The target is a cupin domain-containing protein from Flavobacteriaceae.

Target sequence: MNKNSITDIPIKGLNVTKIFTTDSTETLLISLEKGETFPTHTSPKTTLLVVLEGKIDFHIENKIVTLAKHQCYSFEKNIEHYVTAHKNSRFLIIR

Starting nanobody, numbered sequentially along the chain: QVQLVESGGGLVQAGGSLRLSCAASRSVYIIFFMGWYRQAPGKQRELVADINSIGITNYADSVKGRFTIARDNAKNTAYLQMNSLKPEDTAVYYCNALALGDSLEDLWGQGTQVTVSS

This is the structural model for those sequences.
Amino acid sequence: MNKNSITDIPIKGLNVTKIFTTDSTETLLISLEKGETFPTHTSPKTTLLVVLEGKIDFHIENKIVTLAKHQCYSFEKNIEHYVTAHKNSRFLIIR
Amino acid sequence: QVQLVESGGGLVQAGGSLRLSCAASRSVYIIFFMGWYRQAPGKQRELVADINSIGITNYADSVKGRFTIARDNAKNTAYLQMNSLKPEDTAVYYCNALALGDSLEDLWGQGTQVTVSS
């Protein structure tokens, strides 16, 4: 993604946008509408999640981590997780 | 597990056309975007074109009006129609996709050579 505002990407359904990438890292923007689910998956890399807007439940290893604006959570590669949104949310996946 | 299968490269005269294809090797839950980057010798890899799951396209300025990207979501396949080719379009073209299967993966194809002779 060149010079753009993150808020130019609408929060409708589930959308994933690659906003920065190098040989060794990538930053993804997740837009997740209230009541929607990012279905169960893994990350191929250890990941930092950063909530920019909204409130989500991060479901991992039989626990729920509730994250609101500006809260961060890191998790290891290859662990199944899914995300539900309490309200329209934007969060970064850095890995 | 999921791989991108590319085809359509080759040698062509300036002013000619080529069509590149890129298909995901198996079904995935969703492909958020598909597109092409290209890299000429001694240069950095640059975005050529991409298209998201609802058909919104993005093009590099150098290819606007000459290249058209399209996708067939049912086949998880993208196509790059390259018209009015110029010698400066010579590069290795790499398909790229962000796909959700068992994992959320940033996928890259093996690359295909496009050579435009004058």

All structures and binding effects described here were inferred by computation, not observed in experiments.

## Candidate 1: N96R

In the binder's CDR3 loop, N96 formed a hydrogen bond with target K18. Changing it to arginine reduced predicted binding, so the starting design remained the incumbent. The candidate could not be placed reliably on the target, but a long, positively charged side chain may have been poorly suited to a site beside a lysine.

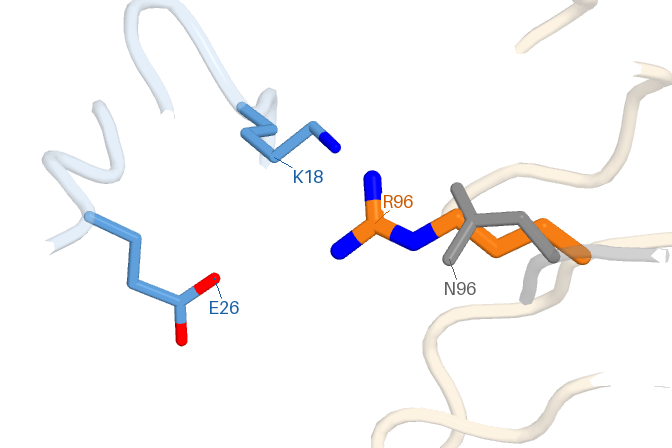
N96R near target K18 and E26, with the old side chain in gray, the new one in orange and target residues in blue. The close-ups each come from a single predicted structure, whose polar contacts are dashed; the discussion ignores those that don't recur across predictions.

## Candidate 2: L98N

L98N put a small amide in place of a CDR3 leucine that lay against target V16 and L28. The change was expected to reduce affinity. N98 only grazed target K18, E26, L28 and R95. Some contacts appeared elsewhere, but they apparently did not make up for the lost hydrophobic packing.

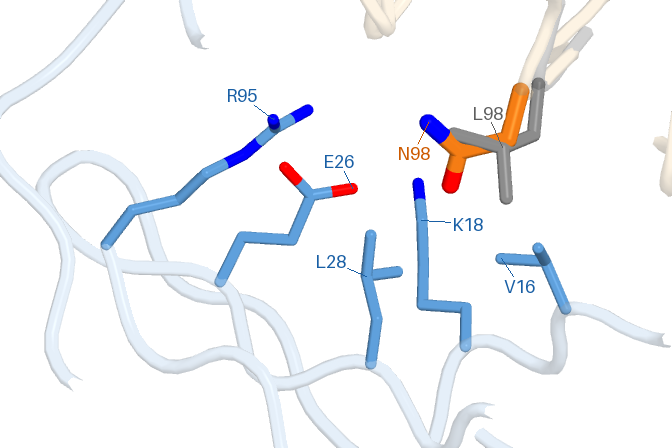
L98N with target V16, K18, E26, L28 and R95.

## Candidate 3: F32Y/D106P

F32, in CDR1, rested on target L14, N15 and V16, while D106, in CDR3, formed a salt bridge with target K18 close to the like-charged E26. With F32Y/D106P, predicted binding was reduced. No dependable model of the complex emerged. Proline could not have kept the salt bridge, although the added tyrosine hydroxyl may also have been costly.

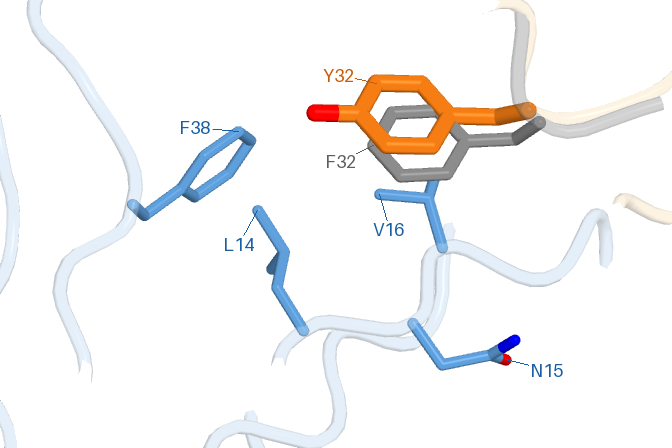
F32Y with target L14, N15, V16 and F38.

## Candidate 4: L98Q

L98Q introduced a longer amide where the leucine met target V16 and L28. Predicted binding fell sharply. The binding geometry was uncertain, but the result again suggested that a polar group was a poor substitute for leucine on this nonpolar patch.

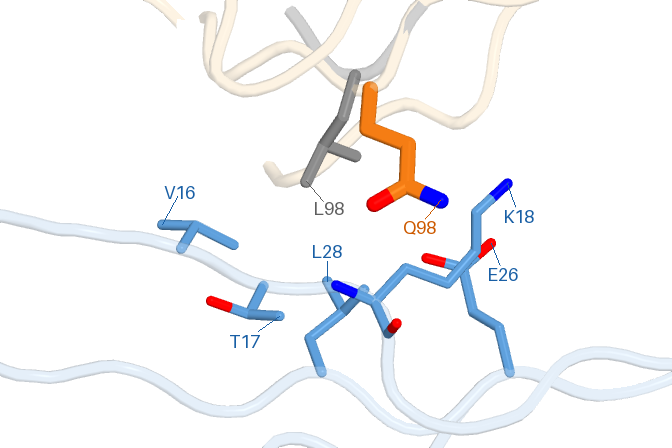
L98Q laid onto the incumbent's pose, with target V16, K18, E26 and L28.

## Candidate 5: L104I

The side chain of CDR3 residue L104 touched target L28, and its backbone formed hydrogen bonds with target R95 and the backbone of target T42. Changing it to isoleucine left predicted binding essentially unchanged, and the incumbent was retained. I104 contacted target L28 and F38 and kept the R95 bond, though not the T42 bond. A hydrophobic residue of equal size seemed to serve about as well.

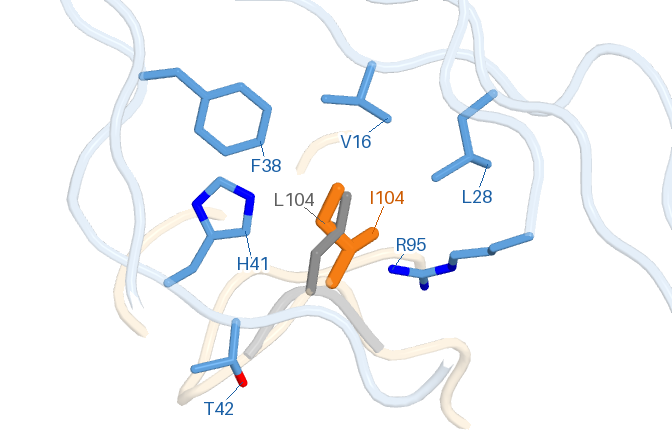
L104I with target L28, F38, T42 and R95.

## Candidate 6: F32L/L98D/L100I

F32L/L98D/L100I altered the binder residues covering three patches of the target: F32 on L14, N15 and V16; L98 on V16 and L28; and L100 on F38, P39 and H41. The combination was expected to reduce affinity greatly. It gave no trustworthy bound structure. Placing a charge at hydrophobic position 98 was a plausible cause, but the changes were not separated.

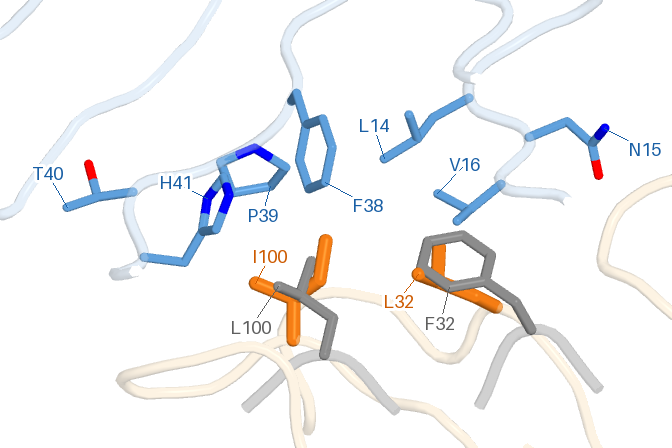
F32L and L100I with target L14, V16, F38, P39 and H41.

## Candidate 7: L104S

L104S replaced the leucine that lay on target L28, and whose backbone bonded to target T42 and R95, with a small polar residue. Predicted binding was reduced. S104 made only glancing contact with target H41, T42, P44 and R95, and binder L98 lost its contact with target V16. The larger side chain had probably helped hold the backbone in position for hydrogen bonding.

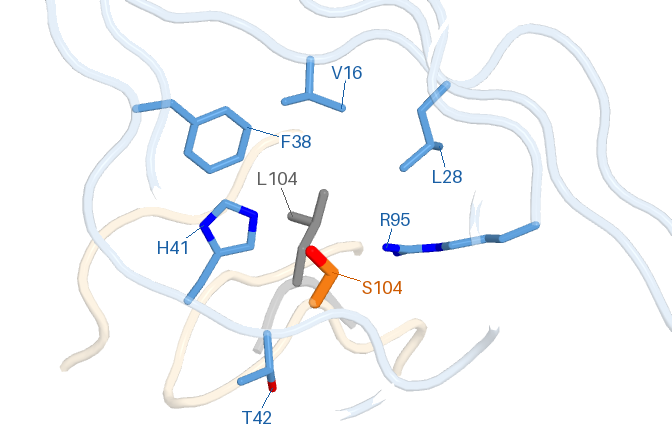
L104S with target L28, H41, T42 and R95.

## Candidate 8: G101E/L104Y

G101E/L104Y added an acid at a CDR3 glycine that only brushed target H41, and put tyrosine where leucine engaged target L28, T42 and R95. A large loss of predicted binding followed. With no reliable placement, contacts could not explain it. The new charge, the loss of glycine's flexibility and the tyrosine hydroxyl were all possible causes.

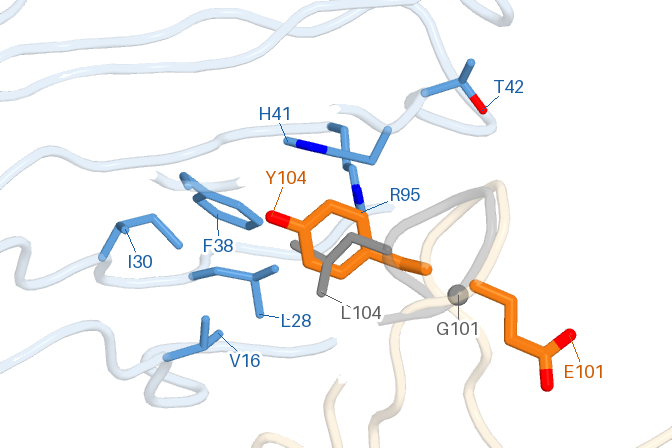
G101E/L104Y with target L28, I30, F38, H41 and T42.

## Candidate 9: N96Q/G101H

N96Q/G101H lengthened the amide bonded to target K18 and replaced the glycine beside target H41. Predicted binding stayed about the same, and neither change was adopted. Q96 scarcely touched K18, and H101 found no lasting partner. Unless the changes offset each other, the hydrogen bond from position 96 appeared to contribute little.

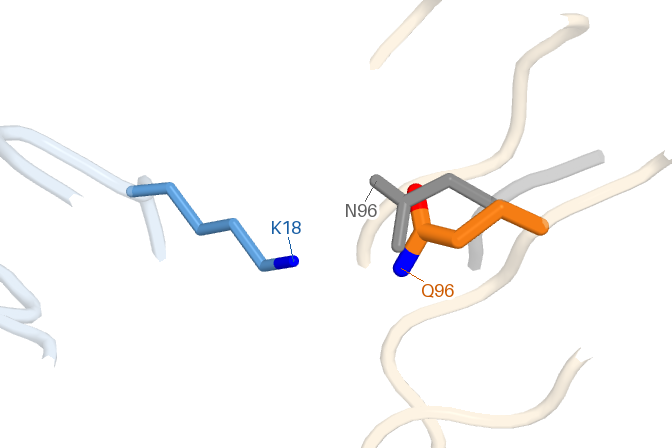
N96Q with target K18.

## Candidate 10: L98Y/S103Y

L98Y/S103Y placed tyrosines at two CDR3 positions, where leucine had touched target V16 and L28 and serine had touched target T42. The pair was expected to reduce affinity. On the target, Y98 contacted V16, K18 and L28 and bonded to E26, while Y103 lay against P44. However, binder N96 lost its bond to K18, and binder D102 and L104 lost backbone hydrogen bonding to T42. Accommodating the rings may have shifted the loop.

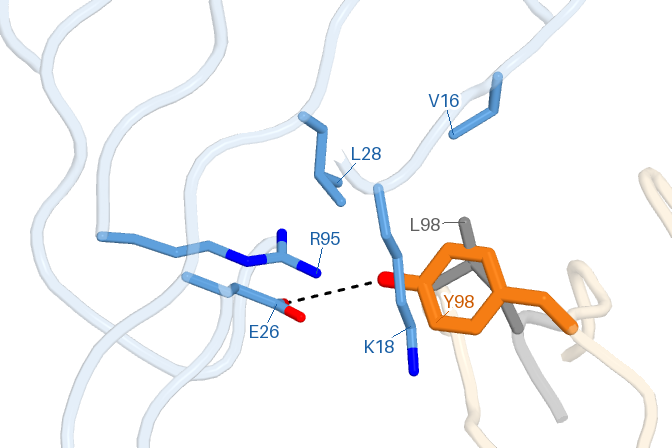
L98Y with target V16, K18, E26 and L28.

## Candidate 11: L104A

L104A trimmed the leucine beside target L28, T42 and R95 to a methyl group. Predicted binding was reduced. A104 touched target H41 instead, binder D102 lost its backbone bonds to target T42, and the salt bridge from binder D106 to target K18 disappeared. Since alanine is nonpolar, this result and that of L104S together pointed to a need for bulk.

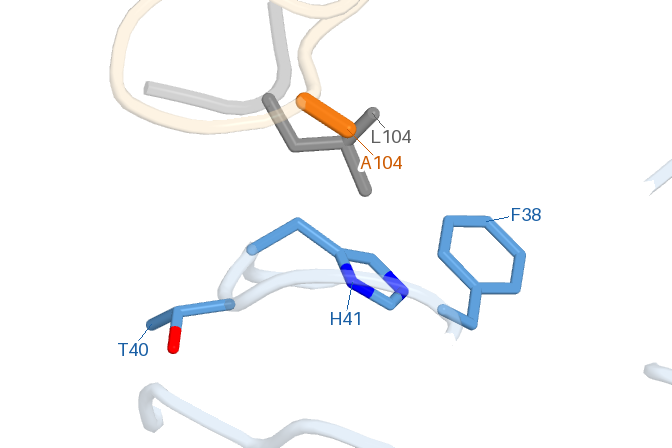
L104A with target F38, T40 and H41, the incumbent laid onto the new pose.

## Candidate 12: S103Q

S103Q extended the short polar side chain that rested on target T42. This change was expected to enhance affinity, and the candidate became the incumbent. Q103 formed hydrogen bonds with target T42 and N78 and packed against T42 and P44. Its extra reach probably let it engage polar groups that serine had not.

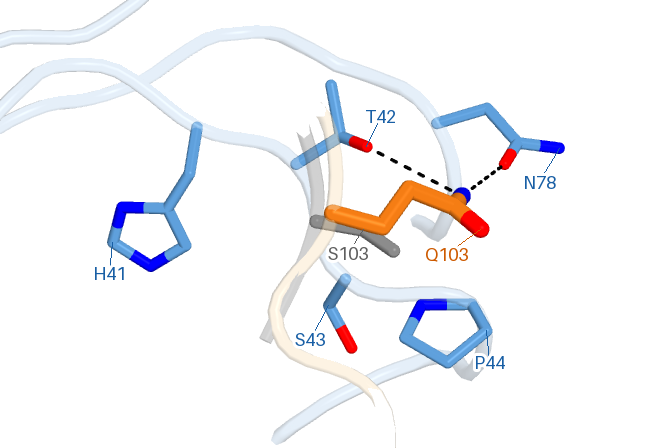
S103Q with target T42, P44 and N78.

## Candidate 13: S53N

S53, in CDR2, made only marginal contact with target N15. When it was changed to asparagine, predicted binding improved greatly, and S53N joined S103Q in the incumbent. N53 bonded to the backbone of target L14 and lay against N15. In addition, binder I54 reached target N15, and binder F33 reached target V16 and L28. The amide likely anchored CDR2 to the target strand, helping nearby residues settle against it.

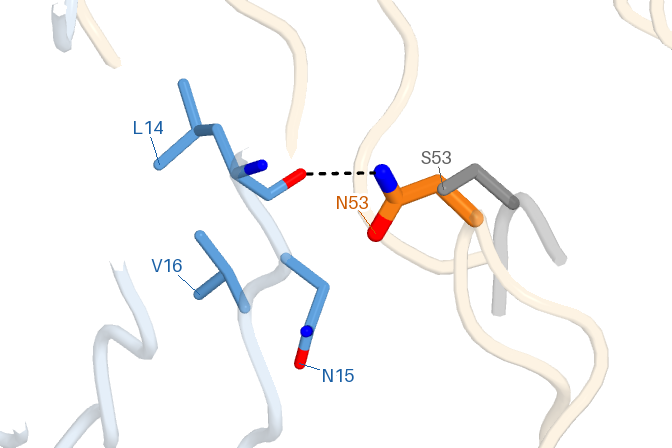
S53N with target L14, N15 and V16.

## Candidate 14: F32L/L104F

In the incumbent, F32 now touched target L14, V16 and F38, while L104 touched target F38 and retained its backbone bonds to T42 and R95. F32L/L104F exchanged their residue types. Predicted binding was improved, and both changes were carried forward.

L32 contacted only target V16, but F104 spread across target V16, L28, F38 and H41 with its backbone bonds intact. Binder N52 also gained a hydrogen bond to target T17, and binder N53 gained one to the backbone of target V16. The ring probably filled the hydrophobic patch more completely, perhaps using room freed at position 32, although neither change was tested alone.

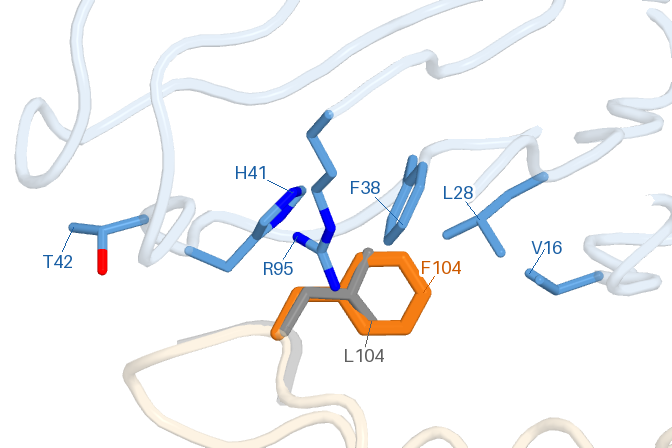
L104F with target V16, L28, F38 and H41.

## Candidate 15: Q103T

Q103T shortened the residue that now bonded to target T42 and N78 and lay against S43 and P44. No appreciable change in affinity was expected, so the incumbent stood. T103 kept the T42 bond and the P44 contact, which suggested that these mattered more than reaching N78.

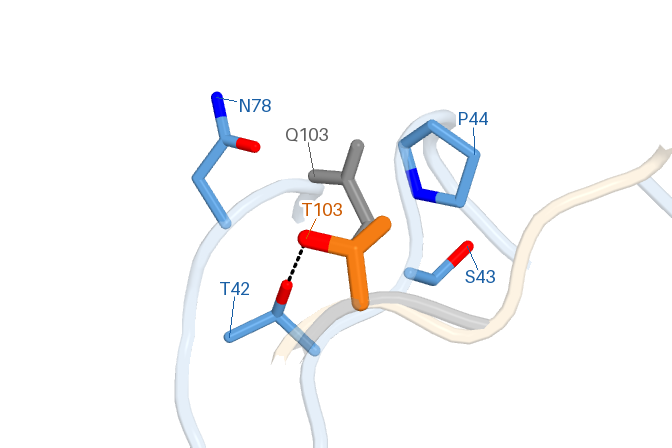
Q103T with target T42, S43, P44 and N78.

## Candidate 16: F33V/D102R/Q103T

F33V/D102R/Q103T combined the same shortening of Q103 with changes to F33, which lay on target T17 and K18, and D102, whose backbone paired with that of target T42. Together they were expected to enhance affinity, and the candidate replaced the incumbent.

V33 packed against target V16 and K18. R102 kept the backbone pairing and gained further backbone bonding to T42, while T103 again engaged T42 and P44. Elsewhere, binder framework residue R45 formed a salt bridge with target D23, and binder F104 reached target I30. Binder N52 took over from N53 in bonding to the V16 backbone. Because Q103T alone had been neutral, the gain probably involved F33V, D102R or both.

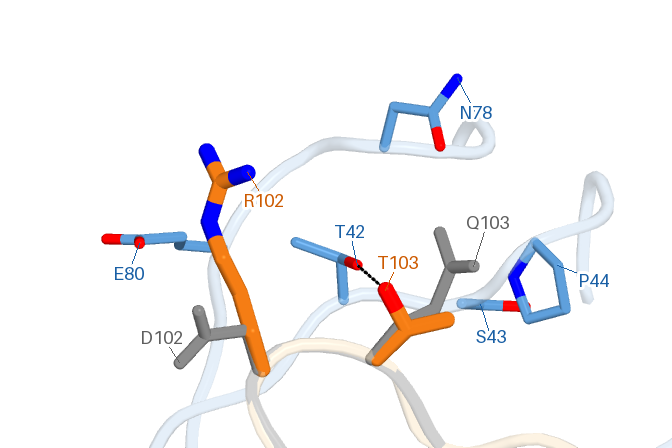
D102R and Q103T with target T42, P44, N78 and E80.

## Candidate 17: L32G/L98N

L32G/L98N replaced two binder leucines, the first touching target V16 and the second target K18 and L28. Predicted binding was reduced, and the incumbent was kept. G32 hardly reached V16, while N98 retained contact with L28 and bonded to target E26. The salt bridge from binder R45 to target D23 was lost. New polar contacts apparently failed to repay the loss of nonpolar surface, in keeping with the result for L98N alone.

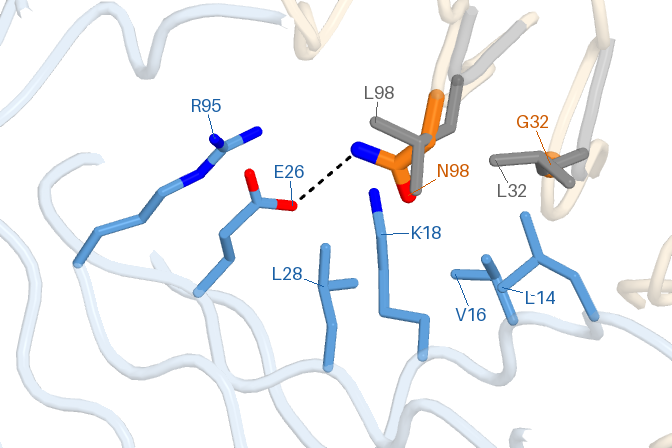
L32G/L98N with target V16, K18, E26 and L28.

## The final design

Candidate 16 was the best design overall. It differed from the start by F32L/F33V/S53N/D102R/S103T/L104F, its predicted binding was greatly improved, and its interface was modelled with confidence.

Final sequence: QVQLVESGGGLVQAGGSLRLSCAASRSVYIILVMGWYRQAPGKQRELVADINNIGITNYADSVKGRFTIARDNAKNTAYLQMNSLKPEDTAVYYCNALALGRTFEDLWGQGTQVTVSS

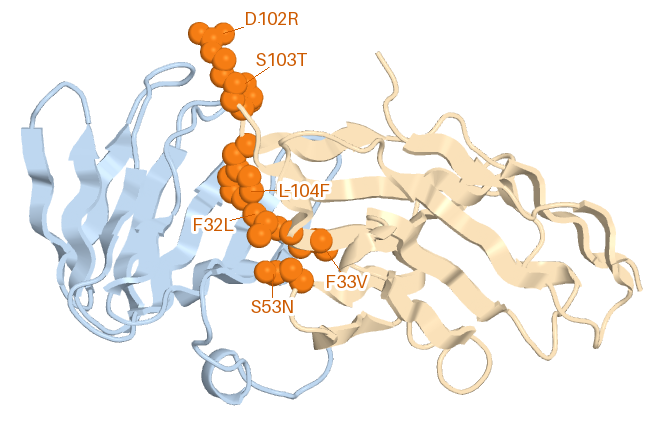
The final complex, with the target in pale blue, the binder in pale orange and side chains that differ from the start as orange spheres.

## What the predictions favored

The predictions favored a hydrophobic CDR3 surface over the target's V16, L28, I30 and F38. Binder position 104 needed a bulky nonpolar side chain: leucine and isoleucine were comparable, and phenylalanine, introduced with L32, did best. Leucine was preferred at binder position 98, while L100 covered target F38, P39 and H41 but was never changed alone.

Hydrogen bonds flanked this core. On one side, asparagine at binder position 53 engaged the target's L14 backbone and gave the largest predicted gain from a single change. On the other, the backbones of binder residues 102 and 104 paired with target T42, and glutamine or threonine at 103 bonded to T42 while touching target P44. Binder V33 and R102 were favored only as part of a combination, and binder D106 retained its salt bridge to target K18.

The predictions argued against amide side chains at binder position 98, small residues at 104 and arginine at 96. Combinations containing aspartate or tyrosine at 98, glycine or tyrosine at 32, tyrosine at 104 or proline at 106 also fared poorly, although the individual effects of those changes remained unresolved.